The target is a bacterial HTH HARE-type domain-containing protein.

Target sequence: MTTEDPNTEEMAPEASPETSLEISPETSPEEQPERENPMFLISVERLDRLERSPVHLVAGRLAPTSPSKSKPISELGDVKGLIREIAKNYKNDPDFIRSDMPVQEIVFRTLLARGNRPMSLSDLHYELTERWATPIRPIVITEERLLRILDNDSYYGFARK

Starting minibinder sequence: MTIEEAIAVLEDLIRRQKHLNKILSKTQAEASDKKFDELNRKHLKKWLPKYEDLTALIKALRAMQ

Every structure and every effect on binding described here comes from computation rather than from experiment.

What happens when the binder's second helix changes tyrosine 51 to phenylalanine and alanine 63 to glutamate?

The pair is predicted to stabilize the complex. Tyr51 lies against the target's Arg61 and hydrogen-bonds to the backbone of its Gly60. Phe51 lacks the hydroxyl but keeps the Arg61 contact, so the ring may matter more than the bond. Position 63 has no lasting contact either way, and the contacts do not explain the gain. This variant becomes the reference, the best design so far, on which new variants are built and judged.

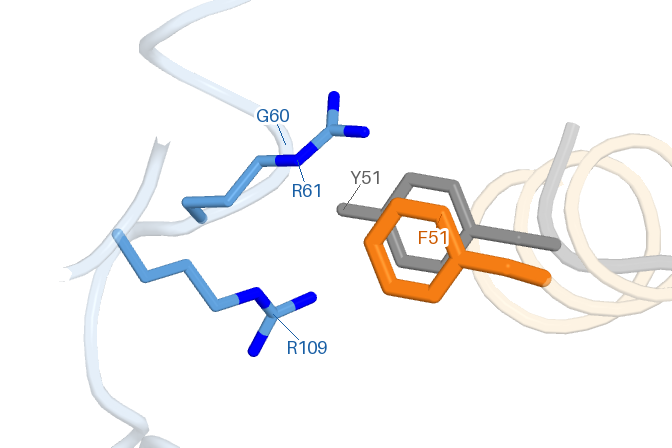
Tyrosine 51 to phenylalanine, with the old side chain gray, the new one orange, and target Gly60, Arg61 and Arg109 blue. Throughout, dashed lines are the polar contacts of just the one model drawn; the text follows the consensus of the predictions, so the two can differ.

How does the binder fare with glutamine 28 to aspartate and alanine 31 to glutamate?

These substitutions are expected to hurt greatly. In the reference, Gln28 in the first helix and Ala31 in the connecting loop both hydrogen-bond through their backbones to the target's Arg145. Acidic side chains might seem suited to an arginine's surroundings, yet the variant cannot be placed reliably on the target.

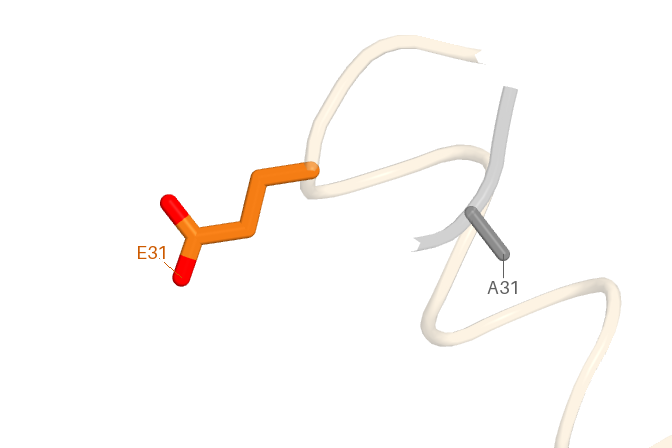
Alanine 31 to glutamate, overlaid on the earlier pose, with no target residue near enough to draw.

What if alanine 31 to glutamate comes with proline 49 to isoleucine instead?

This is predicted to destabilize the complex. Glu31 keeps the backbone bond to target Arg145, and position 49 in the second helix stays out of steady contact. Elsewhere, binder Lys18 and Ala29 lose their packing against target Ile136 and Val140, while binder Asn21 and Phe51 gain packing against target Pro138 and Gly60. Since a defined pose survives with Glu31, Asp28 probably contributes to the previous, larger loss.

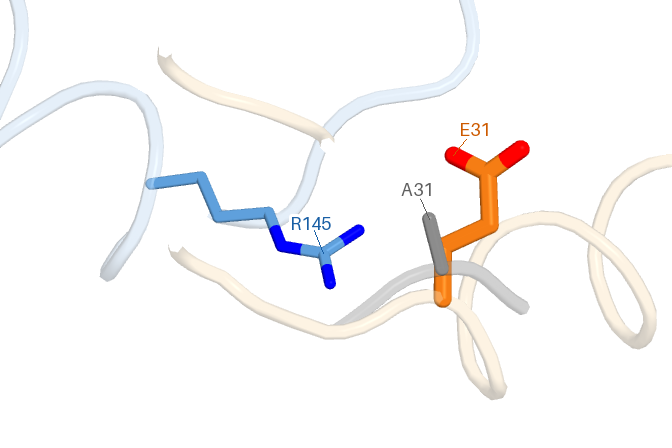
Alanine 31 to glutamate beside target Arg145.

What comes of asparagine 40 to leucine and lysine 59 to arginine, both in the second helix?

Strong destabilization is predicted, and no dependable binding arrangement emerges. Asn40 hydrogen-bonds to the target's Gln104 and rests against its Ile149, whereas Lys59 only grazes target Pro72 and Ile73. Leucine is close to asparagine in size but its side chain cannot hydrogen-bond, making it the likelier cause.

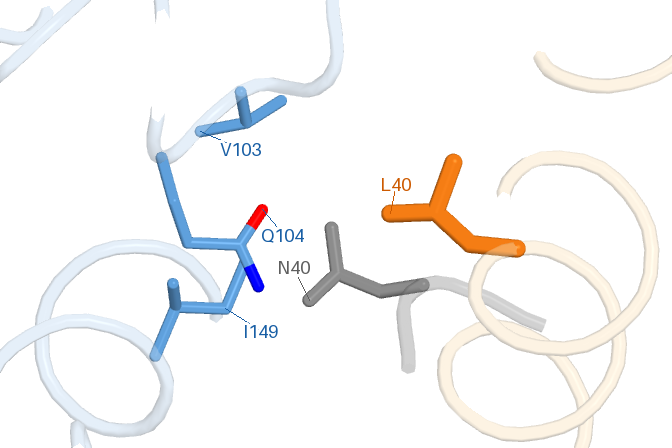
Asparagine 40 to leucine, overlaid on the earlier pose near target Val103, Gln104 and Ile149.

What is the effect of serine 25 to methionine with aspartate 37 to tyrosine?

The combination is expected to hurt badly and leaves the binder's position uncertain. Ser25 in the first helix only brushes target Pro138 and Val140, but Asp37 in the second forms a salt bridge with target Arg148. Tyrosine removes that negative charge, a plausible cost, although the longer methionine could also crowd the interface.

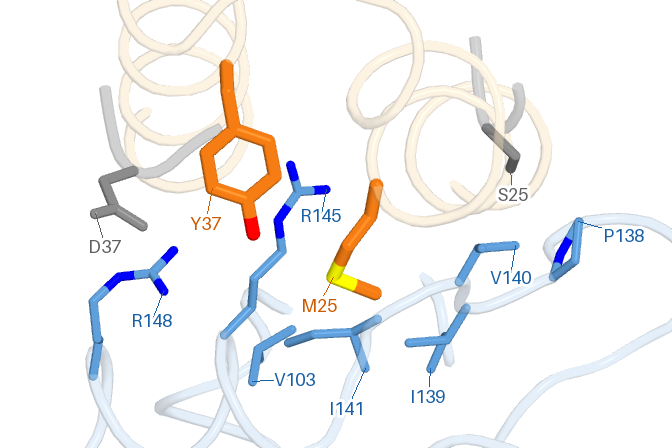
Aspartate 37 to tyrosine and serine 25 to methionine on the earlier pose, with target Pro138, Val140, Arg145 and Arg148.

How about alanine 29 to proline and serine 32 to asparagine?

Together they are predicted to destabilize the complex severely, with no trustworthy pose. Ala29, at the end of the first helix, sits against target Val140 and bonds through its backbone to target Arg145, which the loop's Ser32 hardly reaches. Proline restricts the backbone and may distort this turn.

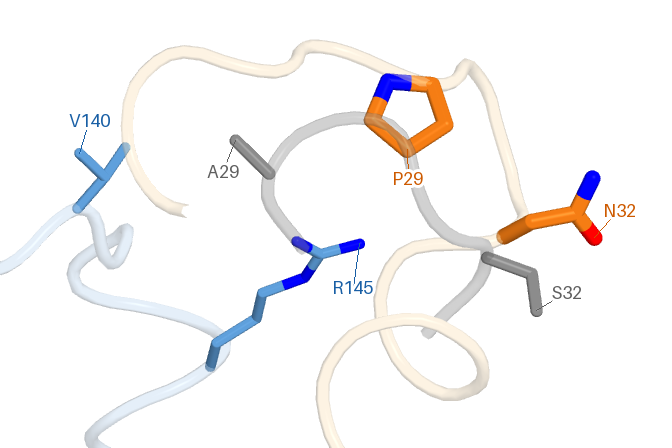
Alanine 29 to proline and serine 32 to asparagine on the earlier pose, with target Val140 and Arg145.

What follows from isoleucine 14 to tryptophan and phenylalanine 51 to leucine?

This pair is expected to hurt. In the first helix, the larger Trp14 turns a glancing touch on target Ile136 into real packing. Leu51, however, only skims the target's Gly60, Arg61, Glu105 and Arg109, where Phe51 rests on Arg61. A flat ring may fit against arginine better than a branched side chain does.

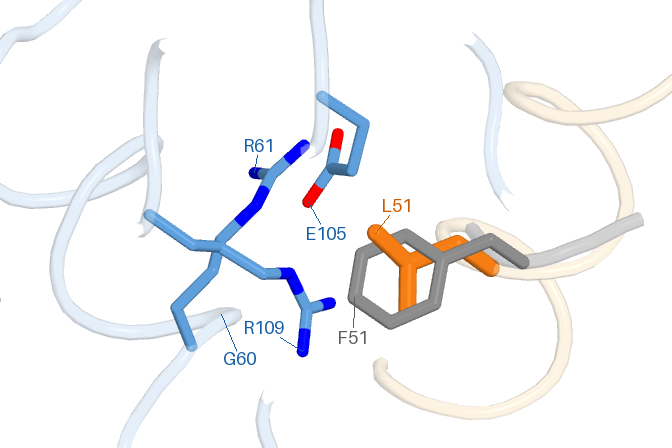
Phenylalanine 51 to leucine among target Gly60, Arg61, Glu105 and Arg109.

And if isoleucine 14 to tryptophan is paired with alanine 29 to leucine?

Predicted stability is about unchanged, and the reference stays. Trp14 lies against target Pro135 and Ile136. Leu29 keeps the contact with target Val140 but loses the backbone bond to Arg145. The comparison points to Leu51 as the previous variant's liability, unless Leu29 is offsetting a cost of the tryptophan.

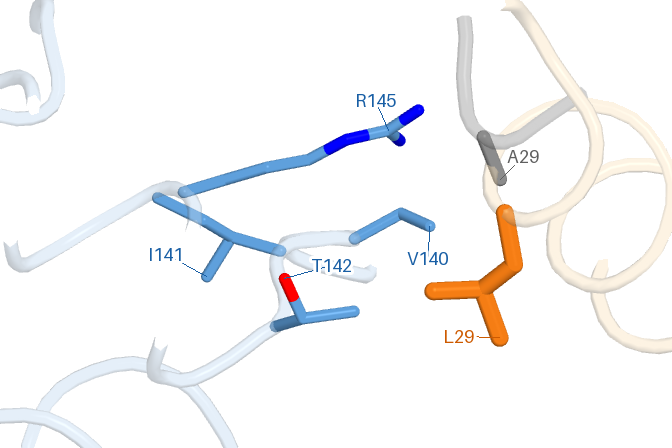
Alanine 29 to leucine beside target Val140, Ile141, Thr142 and Arg145.

What do glutamine 17 to aspartate and aspartate 33 to tyrosine do?

They are predicted to destabilize the complex greatly, leaving no credible placement. Asp33, early in the second helix, forms salt bridges with the target's Arg145 and Arg148, which neutral tyrosine cannot replace. Gln17 in the first helix merely grazes target Ile136. The lost charge pairing is the readier explanation, though Asp17 may contribute.

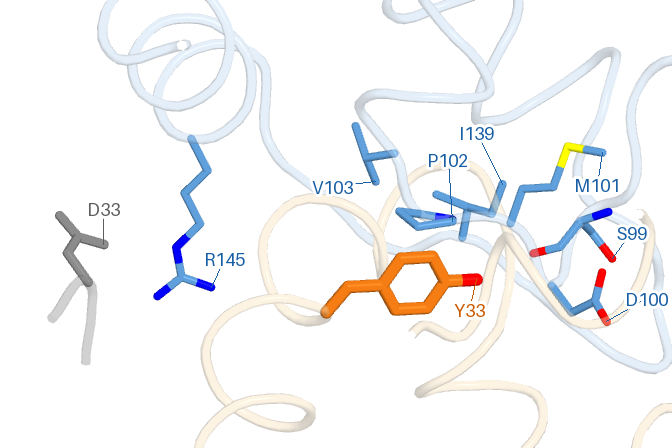
Aspartate 33 to tyrosine on the earlier pose, with target residues including Asp100, Val103, Ile139 and Arg145.

How does the complex respond to alanine 31 to leucine and phenylalanine 36 to serine?

A large loss of stability is predicted, and the pose becomes unreliable. Phe36 in the second helix nestles against target Ile141 and Arg145, and small, polar serine would probably leave that surface uncovered. Ala31 interacts through its backbone, which leucine could in principle still do.

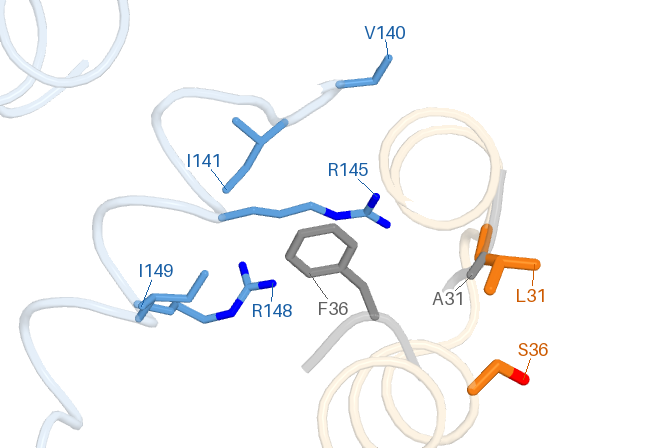
Phenylalanine 36 to serine and alanine 31 to leucine on the earlier pose, with target Ile141, Arg145, Arg148 and Ile149.

What about serine 32 to aspartate with phenylalanine 51 to methionine?

These are expected to hurt. Asp32 gains a backbone hydrogen bond to target Arg145, but flexible Met51 gives up the packing on target Arg61 and only brushes Asp100. The binder's Lys18 and Asn21 also lose their contacts with target Ile136. The new bond apparently does not make up for these losses.

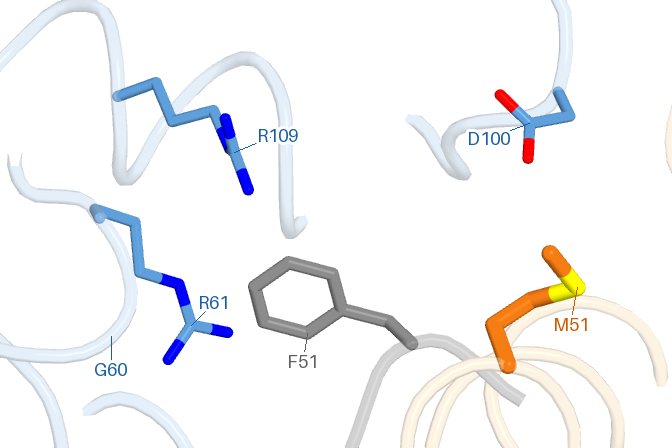
Phenylalanine 51 to methionine with target Gly60, Arg61, Asp100 and Arg109.

What happens when phenylalanine 51 to methionine accompanies arginine 62 to lysine?

Destabilization is again predicted. Neither new residue holds a lasting contact, so packing on the target's Arg61 and Lys69 disappears, as does the backbone bond from binder Gln28 to target Arg145. Removing Arg62 from beside the like-charged Lys69 brings no net benefit. Both methionine variants fit a preference for a ring at 51, though neither isolates it.

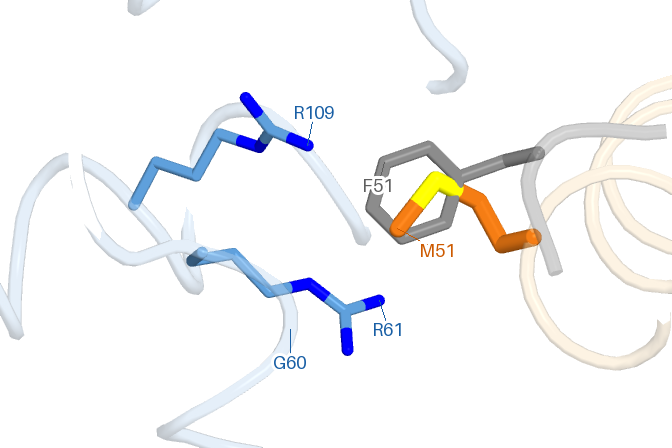
Phenylalanine 51 to methionine near target Gly60, Arg61 and Arg109.

Where do alanine 29 to phenylalanine and phenylalanine 51 to leucine lead?

They are expected to hurt severely, and the binder finds no convincing position. The original residues pack against target Val140 and Arg61, respectively. Leu51 retains a pose in an earlier variant, so suspicion falls on Phe29: a site that accepts leucine may not accommodate a rigid ring.

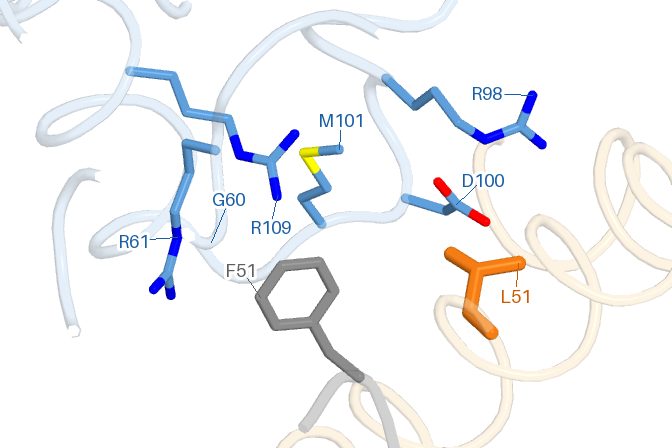
Phenylalanine 51 to leucine on the earlier pose, with target Gly60, Arg61, Asp100 and Arg109.

What results from phenylalanine 36 to tryptophan and leucine 48 to methionine?

The pair is predicted to destabilize the complex sharply, with no reliable arrangement. In the reference, Phe36 fits against target Ile141 and Arg145, and Leu48, further along the same helix, against target Tyr155. Both substitutions remain hydrophobic, so shape probably matters. Together with the serine variant, this suggests a narrow size tolerance at 36, although Met48 may share the blame.

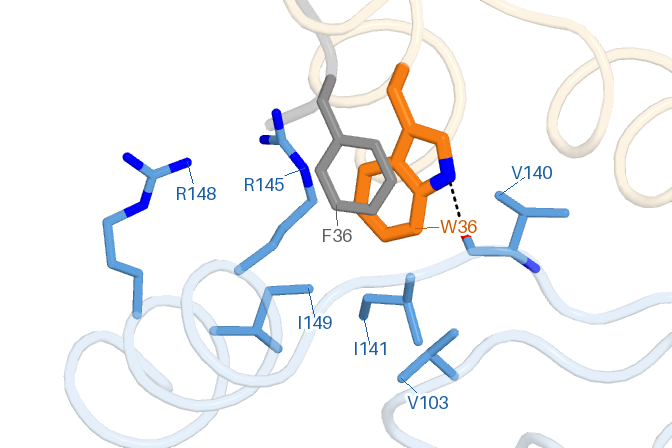
Phenylalanine 36 to tryptophan among target Val103, Ile141, Arg145, Arg148 and Ile149.

How do alanine 31 to tryptophan and threonine 55 to asparagine compare with the reference?

They are expected to make little difference and are not kept. Trp31 preserves the backbone bond to target Arg145, suggesting that the loop has room for bulk. In the second helix, Asn55 hydrogen-bonds to the backbone of target Gly60, where threonine has no steady contact, while binder Ala29 loses its packing on target Val140. Gain and loss may cancel.

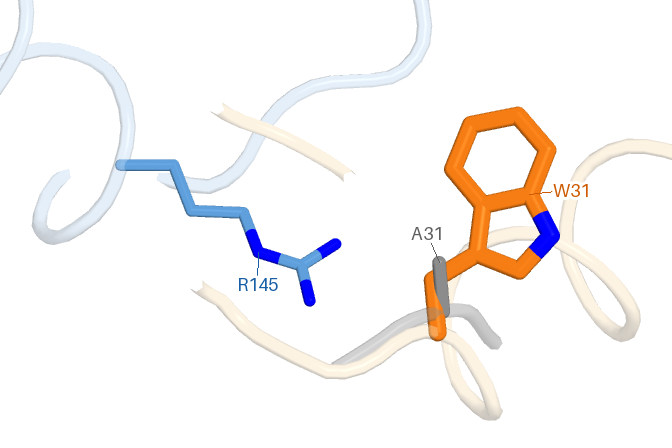
Alanine 31 to tryptophan beside target Arg145.

What changes with glutamine 17 to tyrosine and lysine 50 to tryptophan?

This variant is predicted to stabilize the complex greatly and becomes the reference. Where Gln17 only grazes target Ile136, Tyr17 both packs against and hydrogen-bonds to target Asp100, a role that suits a ring bearing a hydroxyl. Binder Leu24 also meets Asp100, binder Gln28 bonds to the backbone of target Pro138, and the backbone of binder Glu30 bonds to target Arg145. Meanwhile, binder Lys18 and Asn21 leave target Ile136, suggesting that the first helix resettles. Trp50 in the second helix, like the lysine it replaces, has no lasting target contact. Tyr17 offers the more visible explanation, but an indirect contribution from Trp50 cannot be excluded.

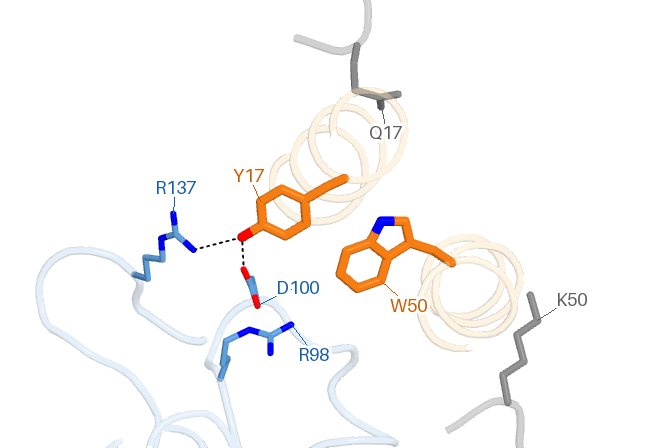
Glutamine 17 to tyrosine and lysine 50 to tryptophan, with the old binder overlaid on the new pose near target Arg98, Asp100 and Arg137.

How does this reference respond to glutamine 28 to leucine and alanine 31 to aspartate?

The substitutions are expected to hurt greatly, and no dependable pose remains. Leucine cannot reproduce the hydrogen bond from Gln28 to the backbone of target Pro138. Asp31 adds a charge where Ala31 bonds to target Arg145 through its backbone alone. Either could matter, as in the earlier variant that alters both positions.

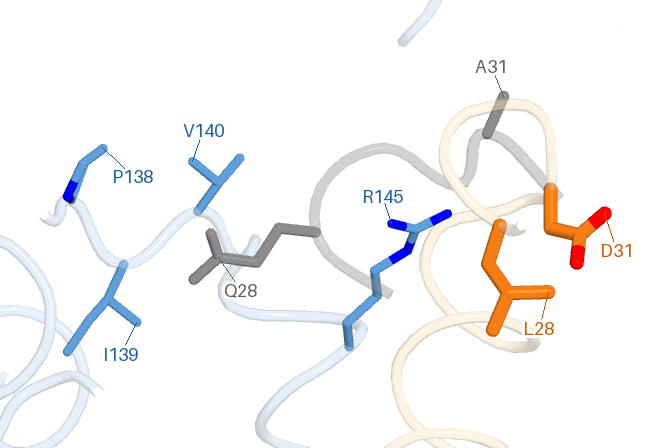
Glutamine 28 to leucine and alanine 31 to aspartate on the earlier pose, with target Pro138, Ile139, Val140 and Arg145.

Which design comes out best overall?

It carries glutamine 17 to tyrosine, lysine 50 to tryptophan, tyrosine 51 to phenylalanine and alanine 63 to glutamate, and is predicted to form a far more stable complex than the starting binder.

Final sequence: MTIEEAIAVLEDLIRRYKHLNKILSKTQAEASDKKFDELNRKHLKKWLPWFEDLTALIKALREMQ

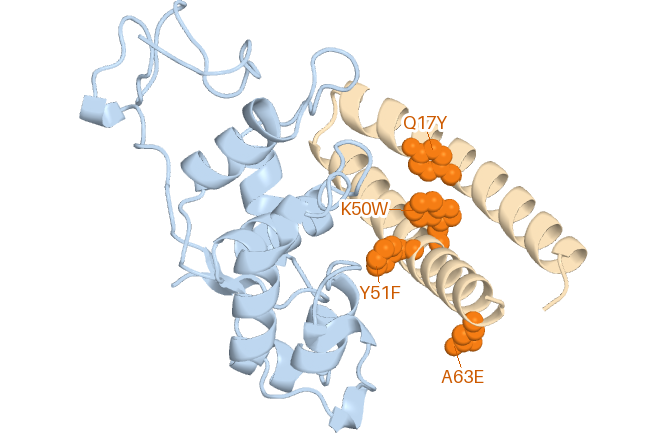
The final complex, with the target pale blue, the binder pale orange, and side chains that differ from the start as orange spheres.

What does this target want from a binder?

The predictions favor a second helix with acidic side chains at 33 and 37, facing the target's Arg145 and Arg148, and phenylalanine at 36 against its Ile141, Arg145 and Ile149. They also favor a hydrogen-bonding amide at 40 for target Gln104. Binder His43, Leu44 and Trp47, never varied here, cover the patch around target Pro102, while binder Leu48 meets target Tyr155.

In the first helix, the favored design offers tyrosine at 17 and leucine at 24 to target Asp100, and glutamine at 28 to the backbone of target Pro138. Tyr17 is only tested alongside Trp50, so the two are best kept together. Variants with phenylalanine at 51 fare better than those with leucine or methionine, although that position is not among the final design's main contacts.

The predictions argue against removing the aspartates at 33 and 37, resizing 36, replacing the amides at 28 and 40, or placing proline or phenylalanine at 29 or an acid at 31. Each of these lessons is an inference from substitutions made in pairs.